Scientist: The target is a viral protein with a PD-(D/E)XK endonuclease-like domain, possibly shown only in part: MGLMSDPAIEAVERSLPYEYEADEVMADVAVRVAREVLKPIRELHQPGYGYKLPRTESSRPESFCKHCEVKWPCATAKLIYSAEELER

The starting binder is a nanobody: DVQLVESGGGLVQPGGSLRLSCAASGRTSSIRTMGWFRQAPGKEREFVVAIGRQGWIKDAVSLEGRFTISRDNAKNTVYLQINSLRPEDTAVYYCASSTNVPGGDWSEEGYFDYWGQGTLVTVSS

Predicted structure:
């Protein structure tokens, strides 16, 4: 597990019966489908760069979720982006 | 549907200030981001500033912070304070609103669903 923190791959792994092993082609298709499902949600929850009011001379721009309007990453982003994507 | 009506435009001298208002009506509960764009004669419409429901602001870096937005959610109104006006600020100022288009950038016209008819700001020489 350790090196795989991709939500689409994890979703495929959770969907498989205990001890079931999909062949390579079926696993690839399943991951692609999971990514297509996540795509519109990832497009909604994306980082923006801006200021939170009140703005002062010491204010610096920050990353925030454009949909949730909280500091990036939002709770949803933590579920649908990989750990590597959120660290970058 | 949402309707947006701008007001507060007029003639000012260089160095002066104006406060523009944009009142929203209709299905205002669906509005998330509101913003201001402007279009000078002979030029394309350009982004000025936008504000979210929770007070996050994105502004155009080229405007050097001279444009301050505020929002009164109870009145469904946004305001644009324009300070230190210059002749190049002469333009029609448009209010815009969005209900969260996926993948959108707050500085892009395509992010916004509804637009006002504009209010003219003229900075005399």
């Amino acid at each position: 597990m350790g090196l795989m923190s991709d939500p689409a791959i994890e979703a495929v792994e959770r969907s498989l019966p205990y001890e079931y092993e999909a062949d390579e082609v079926m696993a690839d298709v399943a991951v692609r489908v999971a990514r297509e499902v996540l795509k519109p949600i990832r497009e909604l929850h994306q980082p923006g760069y801006g200021y939170k009011l009140p703005r002062t001379e010491s204010s610096r721009p920050e990353s925030f979720c454009k949909h949730c309007e909280v500091k990036w990453p939002c709770a949803t982003a933590k579920l649908i982006y990989s750990a590597e994507e959120l660290e970058r | 549907d949402v309707q947006l009506v701008e007001s507060g435009g007029g003639l000012v001298q260089p160095g002066g200030s104006l406060r523009l208002s944009c009142a929203a009506s209709g299905r205002t509960s669906s509005i998330r981001t509101m913003g201001w764009f402007r279009q000078a004669p002979g030029k394309e419409r350009e982004f000025v500033v936008a504000i979210g429901r929770q007070g996050w602001i994105k502004d155009a870096v080229s405007l050097e912070g001279r444009f301050t937005i505020s929002r009164d959610n109870a009145k469904n109104t946004v305001y644009l304070q324009i300070n230190s006006l210059r002749p190049e600020d002469t333009a029609v100022y448009y209010c815009a609103s969005s209900t969260n288009v996926p993948g959108g950038d707050w500085s892009e016209e395509g992010y916004f669903d509804y637009w006002g008819q504009g209010t003219l700001v003229t900075v005399s020489s």

Where is the site?

Colleague: It spans the target's Tyr49 to Leu53 stretch, its Glu62 to Lys71 strand and loop, and helix residues Glu43 and Leu44. Numbering is sequential along each chain, without an antibody scheme. All structures and binding outcomes here are computed, not measured.

Scientist: What do Gln54Asn in the binder's CDR2 loop and Gly104Pro in CDR3 do?

Colleague: Predicted affinity holds steady. Asn54 keeps its backbone hydrogen bonds to target Lys52 and Glu69 and adds a bond to Cys68. However, binder positions 103 and 104 lose their bonds to target Glu43 and Lys66, so the changes may cancel.

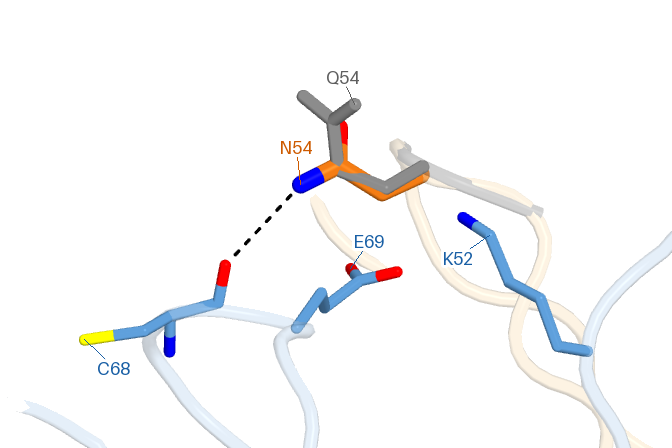
Gln54Asn beside target Lys52, Cys68 and Glu69, with the old side chain gray, the new one orange and target residues blue. Throughout, dashed lines are the polar contacts of just the one model drawn; the text follows the consensus of the predictions, so the two can differ.

Scientist: And Gln54Glu with Pro102Tyr in CDR3?

Colleague: Predicted affinity is about the same. Glu54 preserves glutamine's contacts. Tyr102 gives up proline's packing against target Glu43, while binder Arg32 gains a hydrogen bond to target His67.

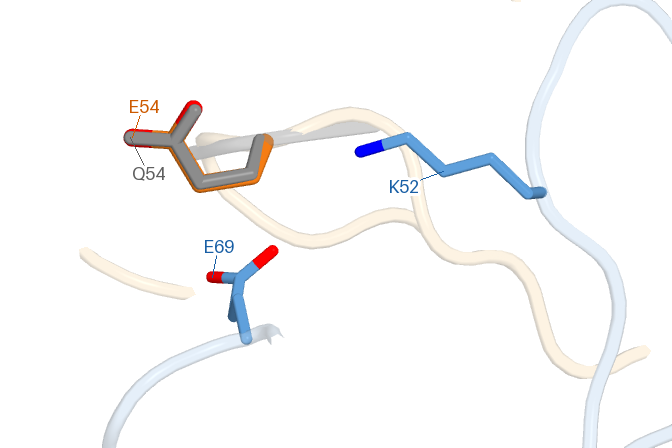
Gln54Glu with target Lys52 and Glu69.

Scientist: What about Arg53Tyr in CDR2?

Colleague: There is no clear predicted change. Either residue bonds to target Glu69 through its backbone, which probably explains the tolerance.

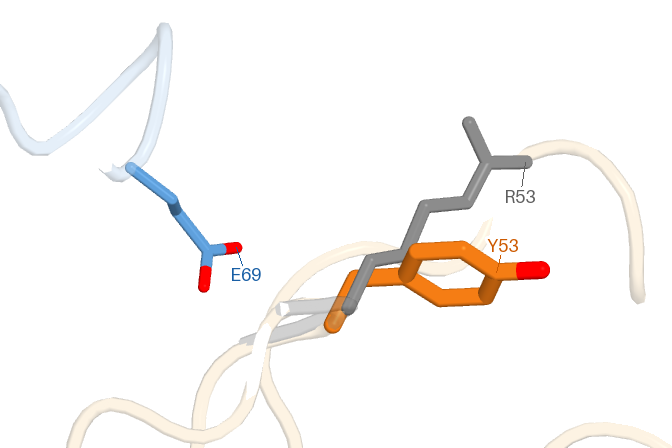
Arg53Tyr next to target Glu69.

Scientist: How does Gln54Leu with Phe112Tyr in CDR3 fare?

Colleague: Predicted affinity falls, and the binder has no reliable placement. Gln54 lies against target Glu69, where a nonpolar leucine may be less suitable. Phe112 has no steady target contact, but its edit could still contribute.

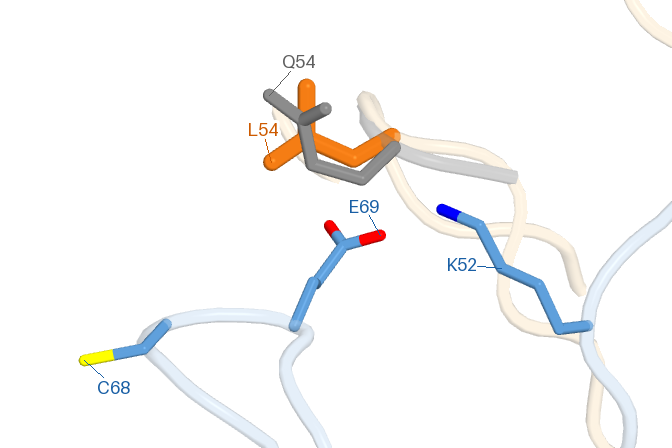
Gln54Leu near target Lys52, Cys68 and Glu69.

Scientist: What about Ile51Pro and Asp59Asn, both in CDR2?

Colleague: They bring a predicted loss, with the binding geometry uncertain. Asparagine lacks the charge behind Asp59's salt bridge to target Arg55. Ile51 only grazes target Leu53, but proline could distort the binder's backbone. Either edit may be responsible.

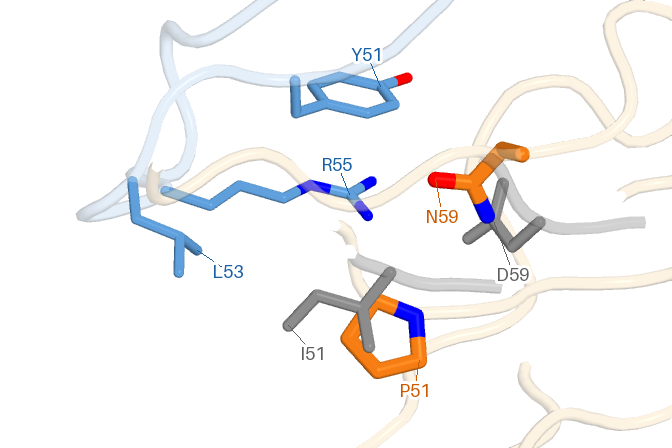
Asp59Asn and Ile51Pro with target Tyr51, Leu53 and Arg55.

Scientist: And Trp56Glu in CDR2?

Colleague: Predicted affinity falls, and no dependable complex emerges. Trp56 nestles against target Gly50, Tyr51, Lys52, Glu62, Phe64, Glu69 and Lys71, and hydrogen-bonds to Glu69's backbone. Glutamate would offer much less surface and put negative charge near the target's glutamates.

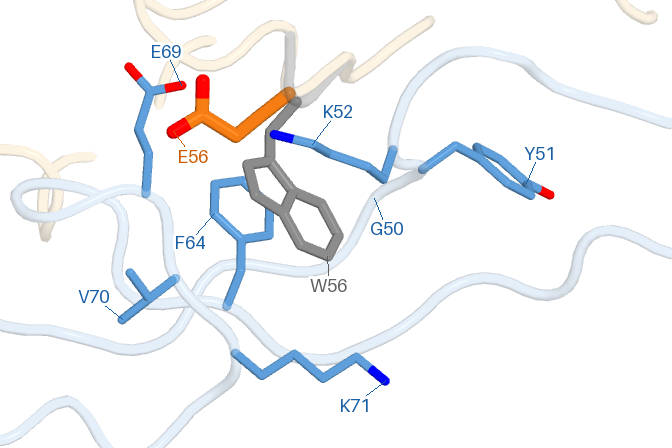
Trp56Glu laid onto the earlier design's pose, with target Gly50, Tyr51, Lys52, Phe64, Glu69, Val70 and Lys71.

Scientist: What happens with Arg32Gln in CDR1 and Gly52Lys in CDR2?

Colleague: The result is a predicted loss, without a trustworthy placement. Arg32 normally rests on target His67, and Gly52 just brushes target Glu69. Lysine might complement that acid, but perhaps has no room. The edits' effects cannot be separated.

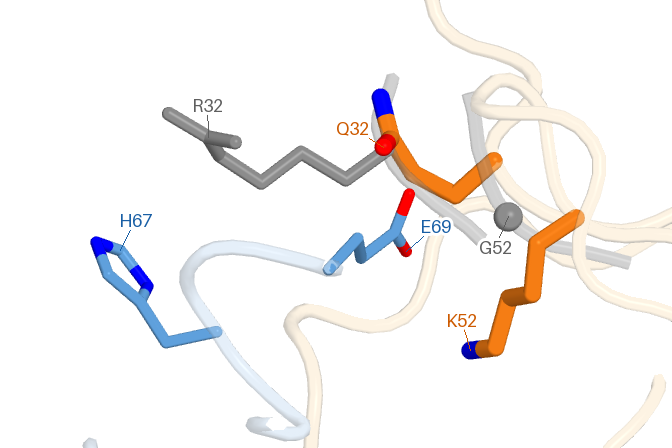
Arg32Gln and Gly52Lys beside target His67 and Glu69.

Scientist: What about Trp56Ile with its neighbor Ile57Tyr?

Colleague: Predicted affinity stays level. Ile56 still touches target Lys52, Phe64 and Glu69, but loses tryptophan's other packing and its hydrogen bond. Tyr57 keeps the backbone bond to target Tyr51 and extends its packing from Leu53 to Tyr51 and Arg55, which may compensate.

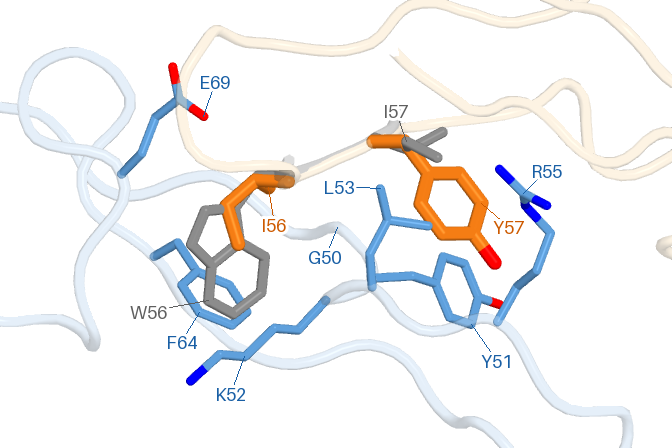
Trp56Ile and Ile57Tyr among target Gly50, Tyr51, Lys52, Leu53, Arg55, Phe64 and Glu69.

Scientist: And Ile57Pro with Gly103Leu in CDR3?

Colleague: Predicted affinity falls, leaving the pose unresolved. Ile57 and Gly103 bond backbone to backbone with target Tyr51 and Glu43, respectively. Proline has no amide hydrogen and leucine is less flexible than glycine, so either pairing could suffer.

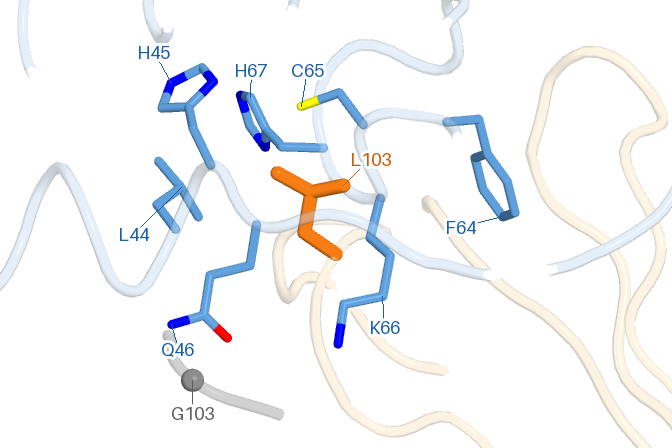
Gly103Leu laid onto the earlier design's pose, near target Leu44 to Gln46 and Phe64 to His67.

Scientist: What does Trp56Phe do alone?

Colleague: It gives a predicted loss and no convincing pose. Phenylalanine cannot make tryptophan's side-chain bond to target Glu69, and covers less surface. Isoleucine shares those shortcomings, but appears only with Tyr57 beside it, so context may matter.

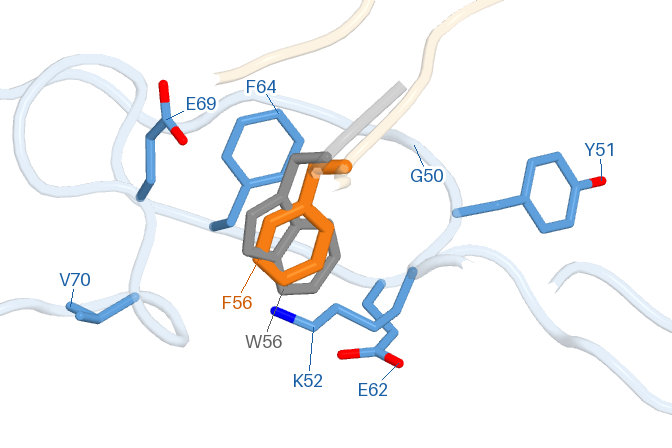
Trp56Phe among target Gly50, Tyr51, Lys52, Glu62, Phe64, Glu69 and Val70.

Scientist: How about Arg53Tyr with Ile57Asp?

Colleague: Predicted affinity falls, and the placement is unreliable. Since Arg53Tyr alone is neutral, this points to Ile57Asp. Aspartate is probably a poor substitute for isoleucine against the target's nonpolar Leu53.

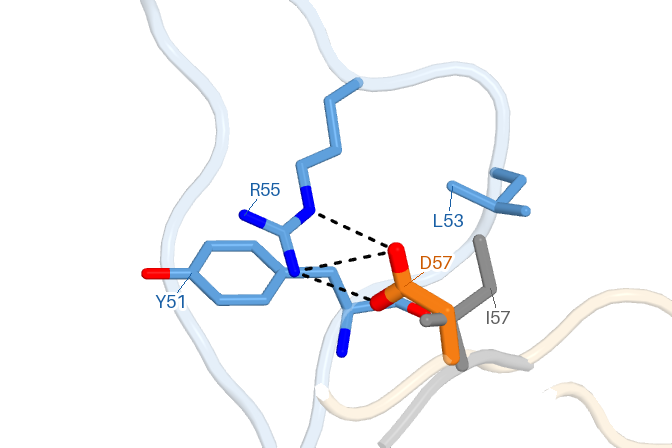
Ile57Asp with target Tyr51, Leu53 and Arg55.

Scientist: And Gly55Asp in CDR2?

Colleague: Predicted affinity rises, so this design replaces the starting one as the current lead. Asp55 keeps the backbone bond to target Leu53 and now also packs against it, plausibly a benefit of having a side chain. Binder Trp106 gains contact with target Glu69, while binder Pro102 leaves target Glu43.

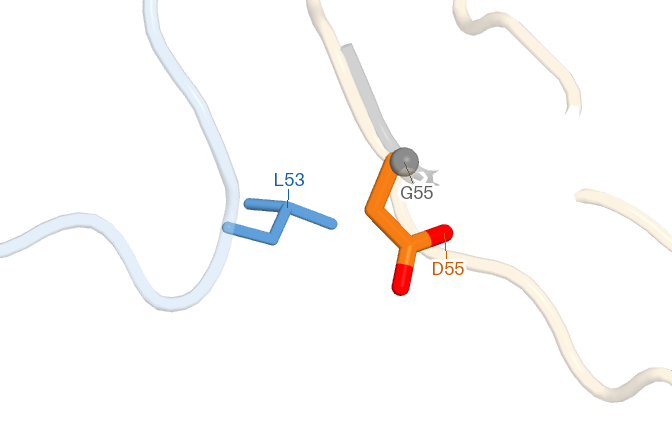
Gly55Asp beside target Leu53.

Scientist: On that lead, what do Gly52Tyr and Ile57Gln do?

Colleague: They cause a large predicted loss, with no credible pose. Tyrosine may crowd the spot where Gly52 skims target Glu69, and glutamine puts a polar group where Ile57 meets target Tyr51 and Leu53. Neither edit is isolated.

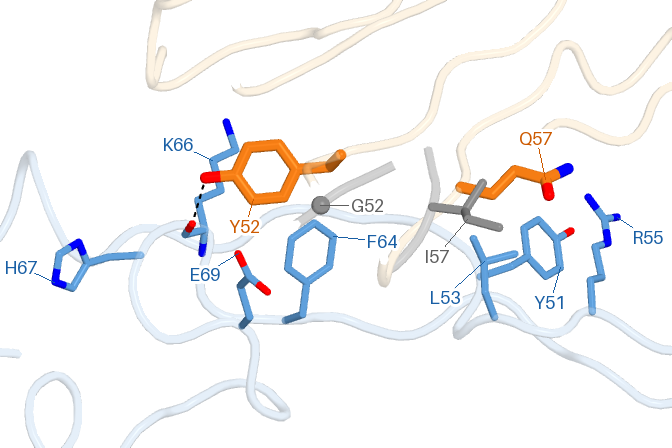
Ile57Gln and Gly52Tyr with target Tyr51, Leu53, Arg55, Phe64, Lys66, His67 and Glu69.

Scientist: What about Gln54Arg with Gly104Asn?

Colleague: That is a predicted gain, and both edits join Asp55 in the current lead. Arg54 keeps glutamine's contacts with target Glu69 and adds hydrogen bonds to Lys52 and the Cys68 backbone. Its charge may suit Glu69, though it cannot take sole credit. Asn104 loses glycine's bond to target Lys66 in this model.

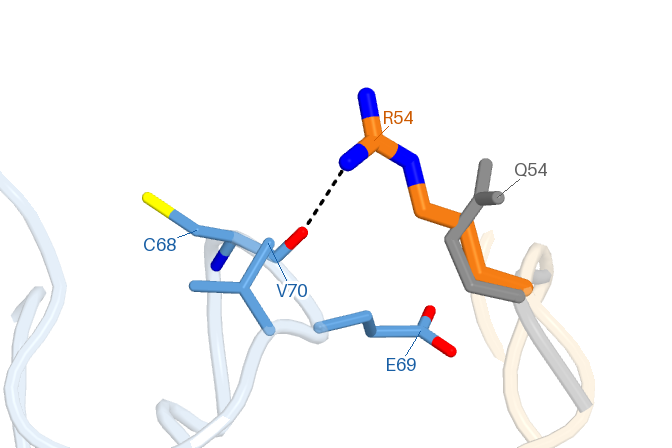
Gln54Arg near target Cys68, Glu69 and Val70.

Scientist: And Asp55Met with Lys58Val in CDR2?

Colleague: Predicted affinity rises, making this the current lead. Met55 retains the backbone bond to target Leu53 without aspartate's packing, so that packing seems dispensable. Whereas Lys58 hardly reaches target Tyr49, Val58 lies against target Phe64, a hydrophobic pairing that may help. Binder Arg32, Ile57 and Pro102 also pick up packing against target His67, Tyr51 and Glu43, respectively.

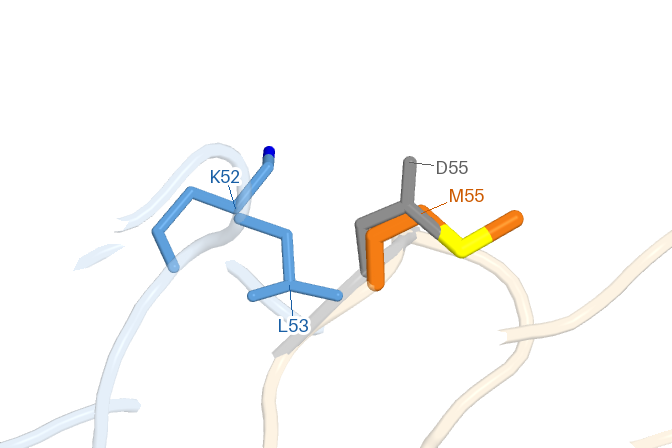
Asp55Met with target Lys52 and Leu53.

Scientist: What does Pro102Ser do?

Colleague: Predicted affinity is essentially unchanged, and the current lead stays. Serine drops proline's contacts with target Glu43 and Leu44, perhaps offset by a new bond from binder Gly103's backbone to target Lys66.

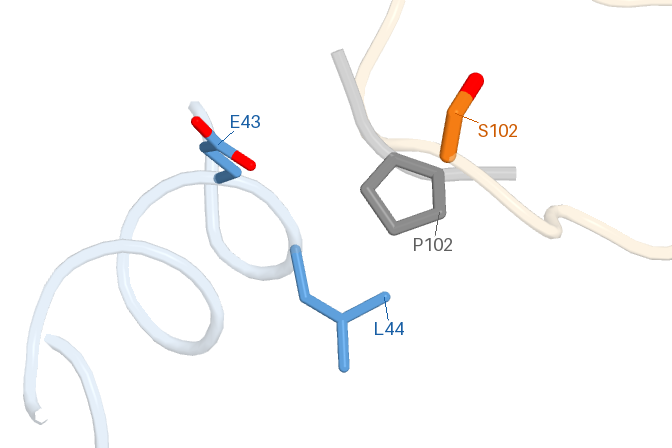
Pro102Ser beside target Glu43 and Leu44.

Scientist: What if Pro102Ser comes with Ile57Val and, in CDR3, Glu108Asp?

Colleague: There is a predicted gain, and all three enter the current lead. Val57 keeps isoleucine's contacts with target Tyr51 and Leu53, Ser102 only grazes target Leu44, and position 108 still has no steady contact. Binder Arg32 and Gly103 gain hydrogen bonds to target His67 and Lys66, but binder Asp59 loses its salt bridge and Arg54 nears the target's like-charged Lys52. These mixed changes do not clearly explain the result.

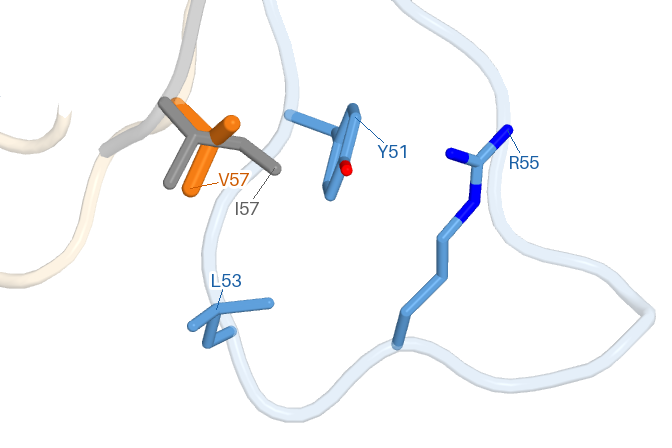
Ile57Val with target Tyr51, Leu53 and Arg55.

Scientist: How do Arg53His and Val57Arg fare?

Colleague: Predicted affinity falls sharply. Both positions keep their backbone bonds, but Arg57 stops packing against target Tyr51 and approaches target Arg55. Charge repulsion is a plausible cause, though His53 may contribute.

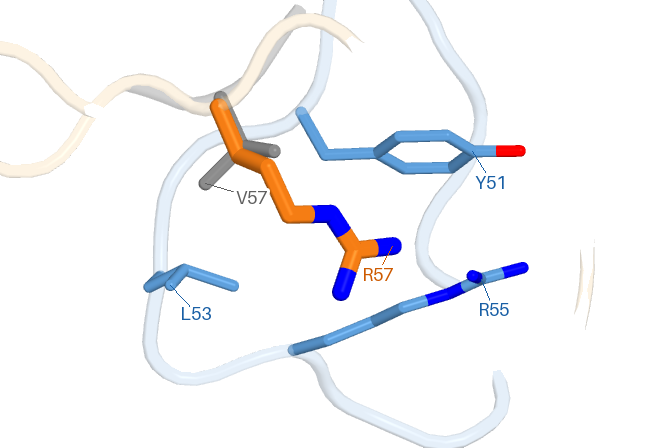
Val57Arg near target Tyr51, Leu53 and Arg55.

Scientist: And Arg54Lys, Val57Phe and, in CDR3, Trp106Met?

Colleague: The predicted loss is large. Lys54 and Phe57 preserve their predecessors' bonds and packing. Met106 still touches target Lys66 but loses Phe64 and Glu69, and Lys66 loses its hydrogen bond to binder Gly103 and salt bridge to binder Asp105. That suggests a loosened CDR3, without isolating any edit.

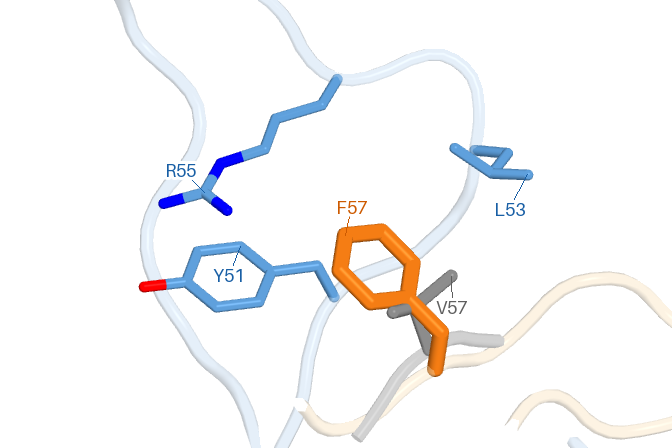
Val57Phe beside target Tyr51, Leu53 and Arg55.

Scientist: Which design is best overall?

Colleague: The one carrying Gln54Arg, Gly55Met, Ile57Val, Lys58Val, Pro102Ser, Gly104Asn and Glu108Asp. It shows a large predicted gain over the start, with a confidently modelled interface: DVQLVESGGGLVQPGGSLRLSCAASGRTSSIRTMGWFRQAPGKEREFVVAIGRRMWVVDAVSLEGRFTISRDNAKNTVYLQINSLRPEDTAVYYCASSTNVSGNDWSDEGYFDYWGQGTLVTVSS

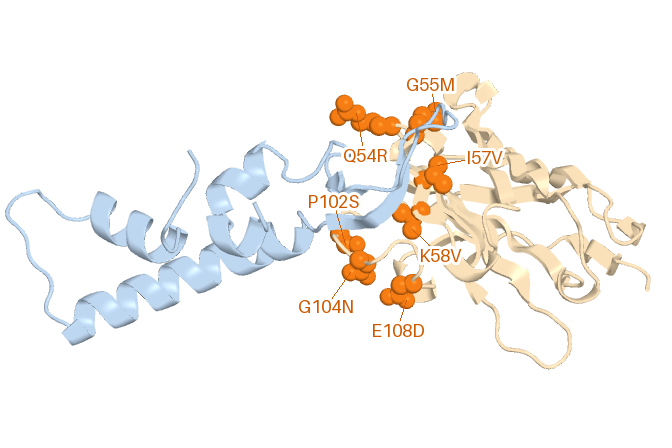
The whole final complex, with the target pale blue, the binder pale orange and side chains that differ from the start as orange spheres.

Scientist: So what does this target want from a binder?

Colleague: The predictions favor a CDR2 whose backbone at positions 55 and 57 pairs with target Leu53 and Tyr51, with a broadly packed tryptophan at 56. They favor a compact hydrophobic residue at 57, although tyrosine is tolerated alongside Ile56. The best combination also has valine at 58 against target Phe64, and a polar residue at 54, here arginine, reaching target Cys68 and Glu69.

Outside CDR2, they favor keeping binder Arg32 at target His67, Trp106 across target Phe64, Lys66 and Glu69, and the acidic Asp105 and backbone of 103 and 104 around target Lys66. Binder positions 53 and 102 tolerate some change.

They disfavor glutamate or phenylalanine at binder position 56 and charge at 57. On the weaker evidence of combined edits, they also argue against proline at 51 or 57, glutamine at 57, leucine at 54, bulk at 52 or 103, and methionine at 106.